# A helical minibinder against an Arc family DNA-binding protein

The target is an Arc family DNA-binding protein, or possibly one domain of it.

Target sequence: MKGMRNIAPFGLRMPDELREAVSERAKANGRSMNSEIVQILQDALDGDNIDRELDQFTDHESVIASLKSEAERNDYLNNLEKEDSFAAALLRESDEHRRRLIKILGERFELTDLNKKPT

Starting binder: MKKKRKRKRIIKILIRFIEAKREEKKEILEMIKKAYGSNSEEMKELLKEVADHFDELIKFAKEMLKEVKQ

Backbone model:
Amino acid sequence: MKGMRNIAPFGLRMPDELREAVSERAKANGRSMNSEIVQILQDALDGDNIDRELDQFTDHESVIASLKSEAERNDYLNNLEKEDSFAAALLRESDEHRRRLIKILGERFELTDLNKKPT
Amino acid sequence: MKKKRKRKRIIKILIRFIEAKREEKKEILEMIKKAYGSNSEEMKELLKEVADHFDELIKFAKEMLKEVKQ
């Protein structure tokens, strides 16, 4: 039976105030000090990865929005699908949504005319 | 294994996407209401069309979320 104790330990020097704060949090959560620290680090690393992935997603949205033709947008999305089929699927739906929304609003609201009026 | 981390990433991205689209929906519906200034039949039709359009995208993202969680 192998658990966390079969993992080589890593030395970490903590300021006393931080040590106490983590100890209090571990006690409140019903976990050992070691388990609490591991959880905090896992949550932080997951958050960093998610922030980076969200930035990449936003960058993709901006690129797709700047492309002039459906053919160019499809080429971009097809290439992305080879690397990340999840992102490509969501980005395709998001771009279709955005373009139809612009059309819906532009027909009634954001025309290039001087006047915006309900009809 | 990258599959576990990829699944966690997808779940969190989808949750953030859904919340972002809900916020966008609220903002755009309020902008439409302010632009018309009165409760016209045209305004009501546009609000419904825009709301339905956002709900379709949100539903798509929720379905992806359900599949990934399985």
């Amino acid at each position: 039976m192998k658990g966390m104790r079969n993992i080589a330990p890593f030395g970490l020097r903590m300021p006393d105030e931080l040590r106490e704060a983590v100890s209090e949090r571990a006690k409140a959560n019903g976990r050992s000090m070691n388990s609490e620290i591991v959880q905090i680090l896992q949550d932080a690393l997951d958050g960093d990865n998610i922030d980076r992935e969200l930035d990449q997603f936003t960058d993709h949205e901006s690129v797709i929005a700047s492309l002039k033709s459906e053919a160019e947008r499809n080429d971009y999305l097809n290439n992305l699908e080879k690397e990340d089929s999840f992102a490509a699927a969501l980005l395709r739906e998001s771009d279709e949504h955005r373009r139809r929304l612009i059309k819906i609003l532009g027909e009634r609201f954001e025309l290039t005319d001087l006047n915006k009026k309900p009809t | 294994m990258k599959k576990k981390r990829k699944r966690k990433r997808i779940i969190k991205i989808l949750i953030r996407f859904i919340e972002a689209k809900r916020e966008e929906k609220k903002e755009i519906l309020e902008m439409i209401k302010k632009a018309y200034g009165s409760n016209s039949e045209e305004m009501k039709e546009l609000l419904k069309e825009v709301a339905d359009h956002f709900d379709e995208l949100i539903k798509f993202a929720k379905e992806m979320l359900k599949e990934v969680k399985q």

The 70-residue binder lays two helices across a largely helical site. Its first helix covers a strip running from target I50 and L54 to F86 and L90, while its second follows the target from F86 past H97 and L101 to R108. All structures and binding outcomes here are computational estimates, and none has been measured. Each variant is compared with the parent sequence, the best design up to that point.

## The central contacts and their margins

The first variant combines K12L, K21V, V50M and F54L. In the parent, K12 lies against target I50, K21 grazes S94, V50 touches L101, and F54 meets H97 and L101. Predicted affinity falls sharply, and the binder cannot be placed reliably. Reshaping both neighbours of L101 may spoil the fit, but any of the four could be responsible.

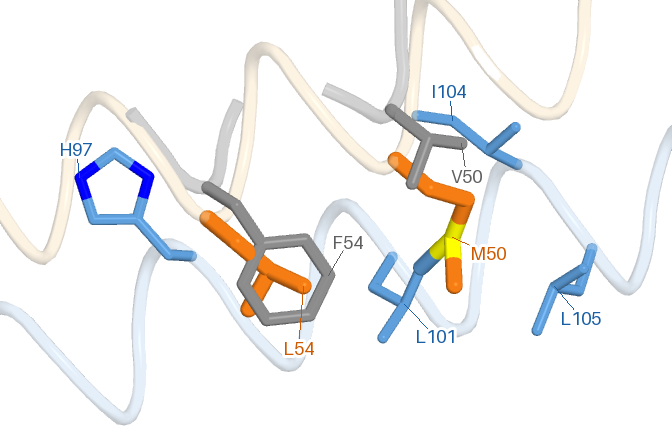
V50M and F54L near target H97, L101, I104 and L105, with old side chains gray, new ones orange and target residues blue. These views use one predicted model apiece and draw its polar contacts as dashes; only those that persist from model to model count as bonds in the text.

M31D replaces a methionine with no consistent target contact. It is predicted to be neutral, and the aspartate likewise stays clear of the target.

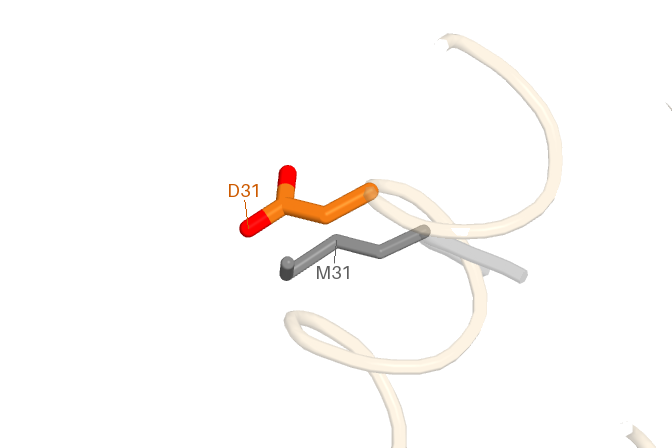
M31D, with no target residue near enough to draw.

I10V shortens a side chain resting on target F86. Predicted affinity hardly moves. Valine still reaches the ring, so the lost carbon seems dispensable.

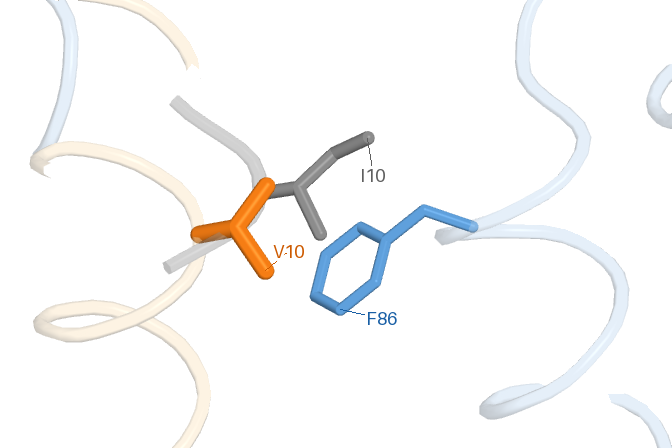
I10V beside target F86.

L57Y enlarges a leucine lying against target E93 and H97. This variant comes out behind in the prediction. Tyrosine hydrogen-bonds to target S94, but binder L14 loses target L90 and binder F17 loses S94, suggesting that the ring crowds its neighbours.

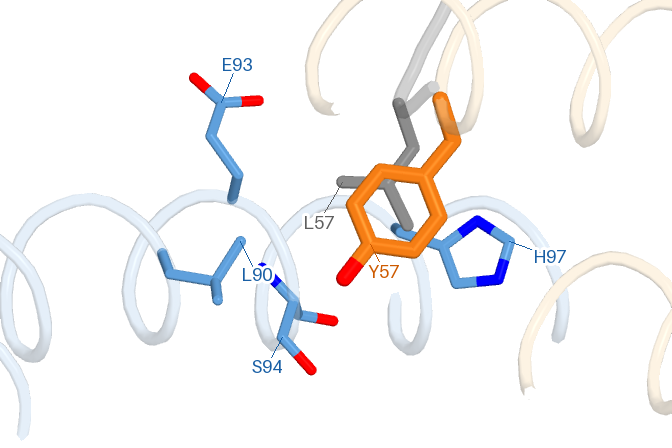
L57Y among target L90, E93, S94 and H97.

E49Q removes the charge from a glutamate touching target I104. The replacement is predicted to be tolerated. Glutamine keeps that contact, which probably depends on the carbon stem the two share.

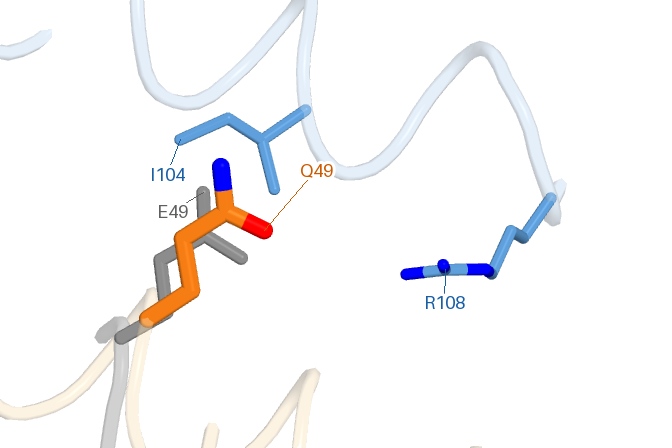
E49Q near target I104 and R108.

R5Y replaces an arginine that has no lasting hold on the target. The prediction is essentially unchanged. Tyrosine reaches target Q42 and hydrogen-bonds to D46, yet these contacts bring no evident gain.

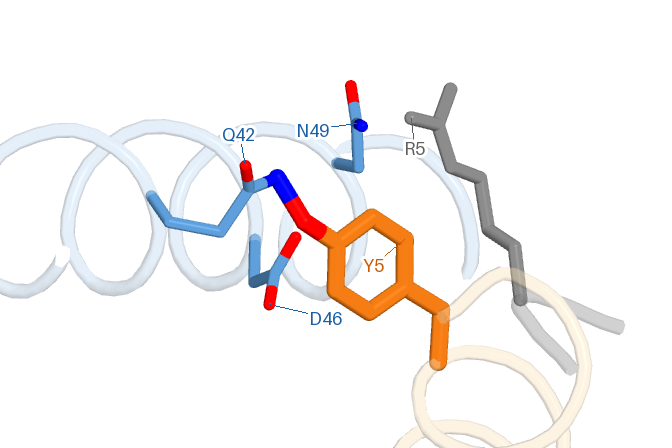
R5Y facing target Q42, D46 and N49.

## Along the target's H97 helix and toward E53

The next variant carries I28V, Y36S, E45D and E49Q. I28 brushes target L101 and L105, Y36 brushes R108, E45 makes no regular contact, and E49 touches I104. The set is predicted to be deleterious. D45 gains a salt bridge to target R108, while V28 and S36 fall out of reach. Since E49Q was neutral alone, lost bulk at 28 and 36 is a plausible cause.

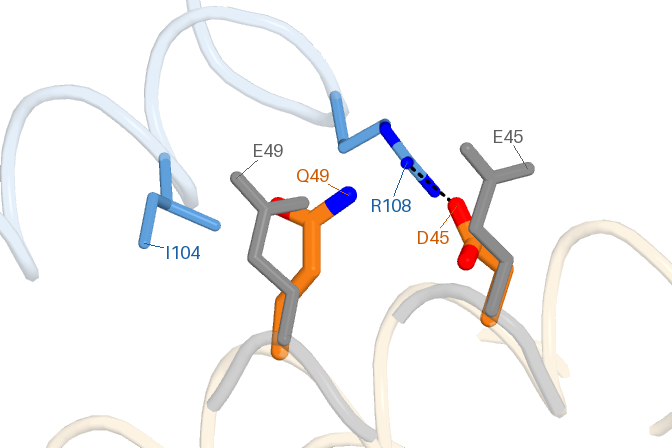
E49Q and E45D beside target I104 and R108.

E42D, E45Y, L57E and F60Y come together. E42 skims target R108 and K117, E45 is free, L57 meets E93 and H97, and F60 meets L90 and E93. Predicted affinity falls. D42 and Y45 make no stable contact, E57 hydrogen-bonds to target S94, and Y60 loses L90. Placing a carboxylate near target E93 may be costly, though this is not isolated.

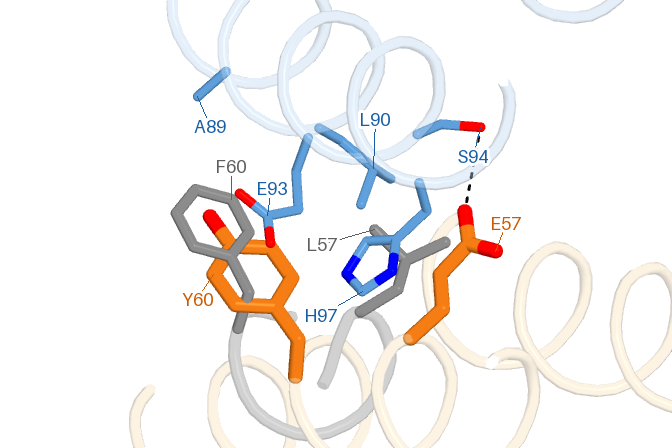
L57E and F60Y with target A89, L90, E93, S94 and H97.

Another variant combines R9H, L14A, Y36F and F54W. R9 forms a salt bridge with target E53, L14 touches F86 and L90, Y36 grazes R108, and F54 contacts H97 and L101. It comes out far behind in the prediction. F36 reaches target F109, but H9 trades the salt bridge for a hydrogen bond, A14 loses L90, and both W54 and binder H53 lose H97. The damage may be spread over several sites.

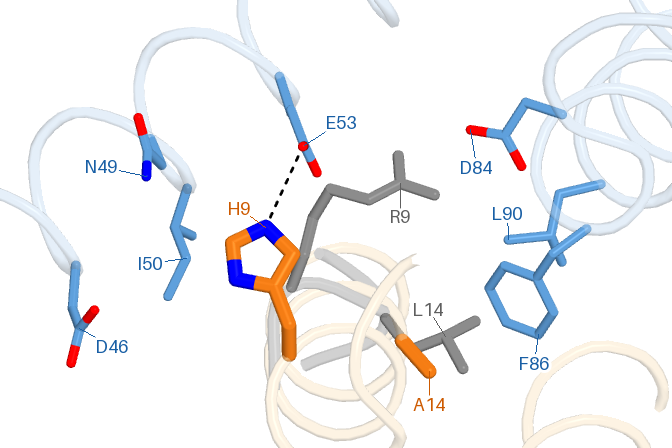
R9H and L14A with target D46, N49, I50, E53, D84, F86 and L90.

H53N replaces a histidine that hydrogen-bonds to the backbone of target H97 and lies against H97, R100, L101 and I104. Predicted affinity rises, and this becomes the parent sequence. Asparagine keeps the backbone bond and adds hydrogen bonds to the H97 and R100 side chains, while binder E56 pairs with R100. A compact amide, able to donate and accept hydrogen bonds, seems to suit this polar spot better than a ring.

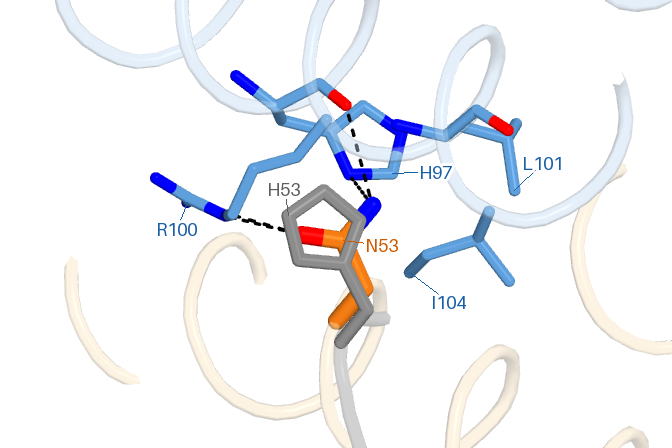
H53N among target H97, R100, L101 and I104.

## The ends of the interface and the first helix

R5Y, I10D, L46H and M64W follow together. In this parent, R5 forms a salt bridge with target D46, I10 touches F86, L46 meets R108 and F109, and M64 meets F86 and L90. The combination is predicted to be advantageous, and all four are carried forward. Y5 lies along target D46, N49 and I50 and hydrogen-bonds to E53. D10 still touches F86, H46 adds L105, and W64 adds A89. Binder R9 also gains a salt bridge to target D84. Broader coverage at both ends may explain the gain, but no single replacement can take credit, and R5Y alone was neutral earlier.

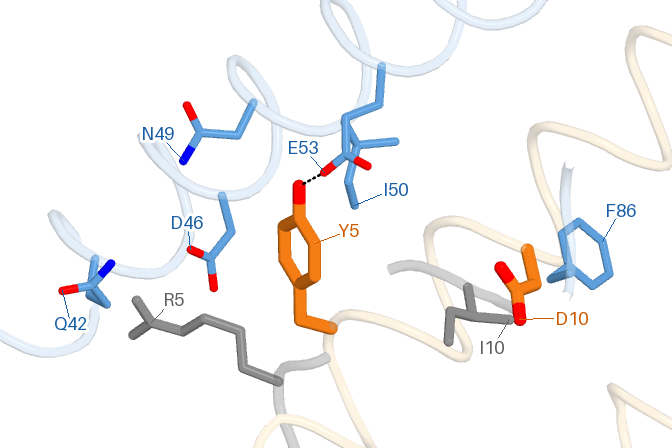
R5Y and I10D near target Q42, D46, N49, I50, E53 and F86.

K8R alters a lysine that only brushes target I50. It is predicted to be neutral and is not kept. Arginine rests on I50 and hydrogen-bonds to the backbone of target D43, perhaps too near the exposed rim to matter.

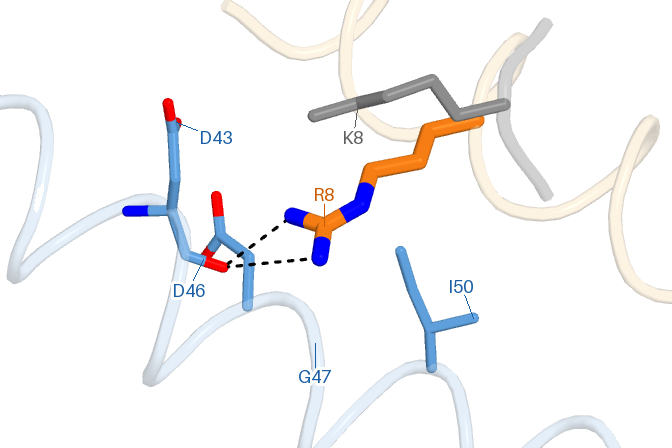
K8R near target D43, D46, G47 and I50.

F17W enlarges the ring set among target F57, L90 and S94. The replacement is predicted to be damaging. Tryptophan touches the same three residues, so the contacts do not explain the loss.

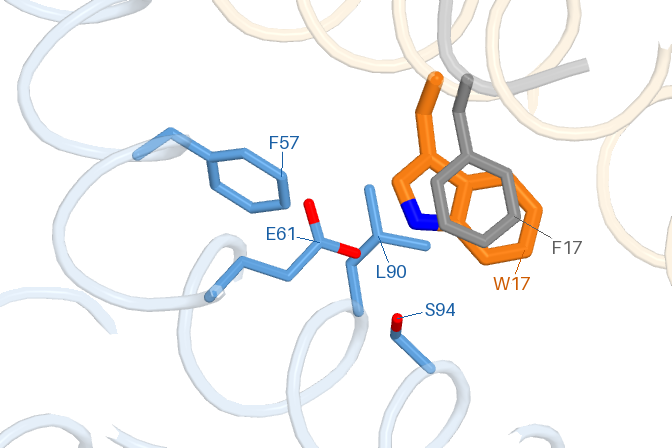
F17W among target F57, E61, L90 and S94.

Y5F, R9Q, F60Y and W64H form the next variant. Y5 spans target D46 to E53, R9 pairs with E53 and D84, F60 touches E93, and W64 covers F86, A89 and L90. It comes out behind in the prediction. Y60 adds target L90, but F5 loses the hydrogen bond and most of its contact, Q9 forms neither salt bridge, and H64 retains only F86. Any of these losses could contribute.

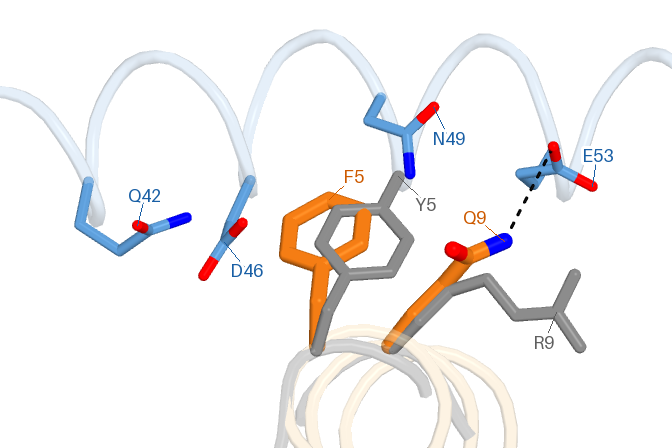
Y5F and R9Q near target Q42, D46, N49 and E53, with the old binder laid onto the new pose.

R9Y alone replaces the arginine that touches target I50 and bridges E53 and D84. Predicted affinity drops. Tyrosine merely rests on E53, and binder Y5 loses its bond to that glutamate. As with histidine and glutamine here, the missing positive charge is a likely handicap.

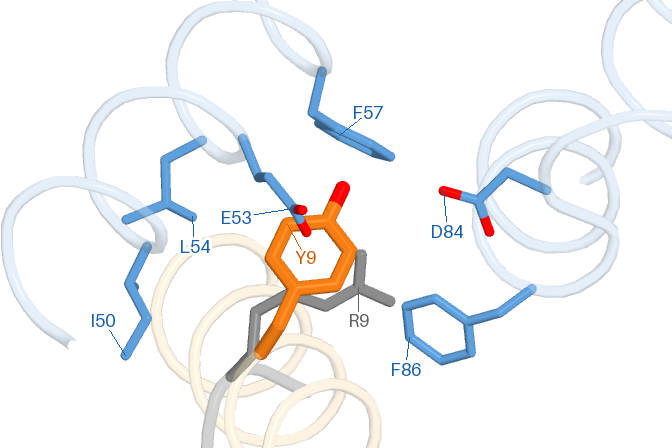
R9Y with target I50, E53, L54, F57, D84 and F86.

The following variant makes Y5R, D10E, H46L and L57Y. Y5 hydrogen-bonds to target E53, D10 touches F86, H46 meets L105, R108 and F109, and L57 meets E93, S94 and H97. Together they are predicted to be deleterious. E10 keeps F86 and L46 adds I104, but R5 hardly engages, and binder K12 and I13 lose target L54. Y57 again bonds to the S94 backbone, and its earlier cost alone makes it a suspect.

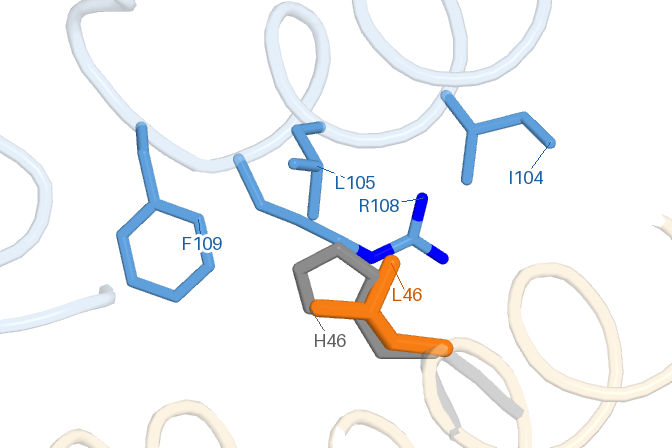
H46L with target I104, L105, R108 and F109, the old binder being laid onto the new pose.

L14F puts a ring in place of the leucine against target F86 and L90. Predicted affinity falls steeply, and no dependable binding arrangement emerges. Phenylalanine is probably too bulky here. Alanine also appeared in a much poorer variant, consistent with a closely fitted site.

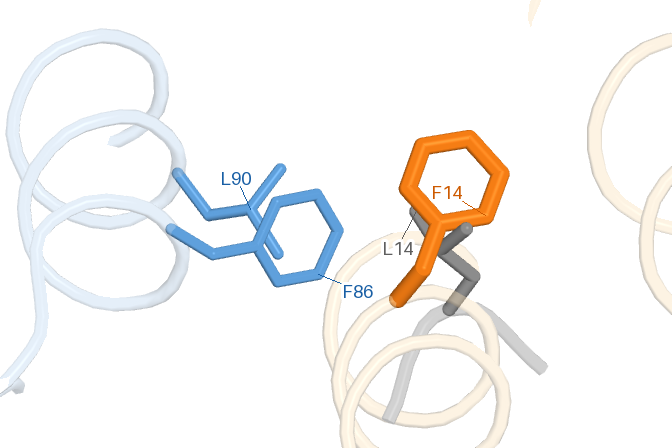
L14F beside target F86 and L90.

## What the target asks of a binder

The best design carries R5Y, I10D, L46H, H53N and M64W. It comes out far ahead of the start in the prediction, with a confidently modelled interface.

Final sequence: MKKKYKRKRDIKILIRFIEAKREEKKEILEMIKKAYGSNSEEMKEHLKEVADNFDELIKFAKEWLKEVKQ

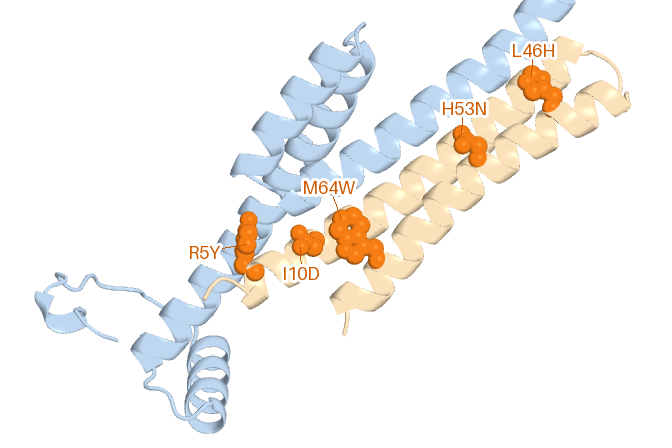
The final complex, with the target pale blue, the binder pale orange and side chains that differ from the start as orange spheres.

The predictions favor a closely fitted hydrophobic centre, with binder I13, L14 and F17 over target L54, F57, F86 and L90, and binder L57 beside target S94. Larger rings at binder positions 14, 17 and 57 are best avoided, even when they add hydrogen bonds. Binder V50 and F54 cover target L101, and both variants that changed F54 fared badly, though with other replacements present.

The favored polar anchors are arginine at binder position 9, between target E53 and D84, and asparagine at binder position 53, bonding to target H97 and R100. At the ends, binder Y5, H46 and W64 are supported as a group together with D10. The single replacements tried at binder positions 8, 10, 31 and 49 are predicted to matter little, and an extra contact on the rim does not by itself raise predicted affinity.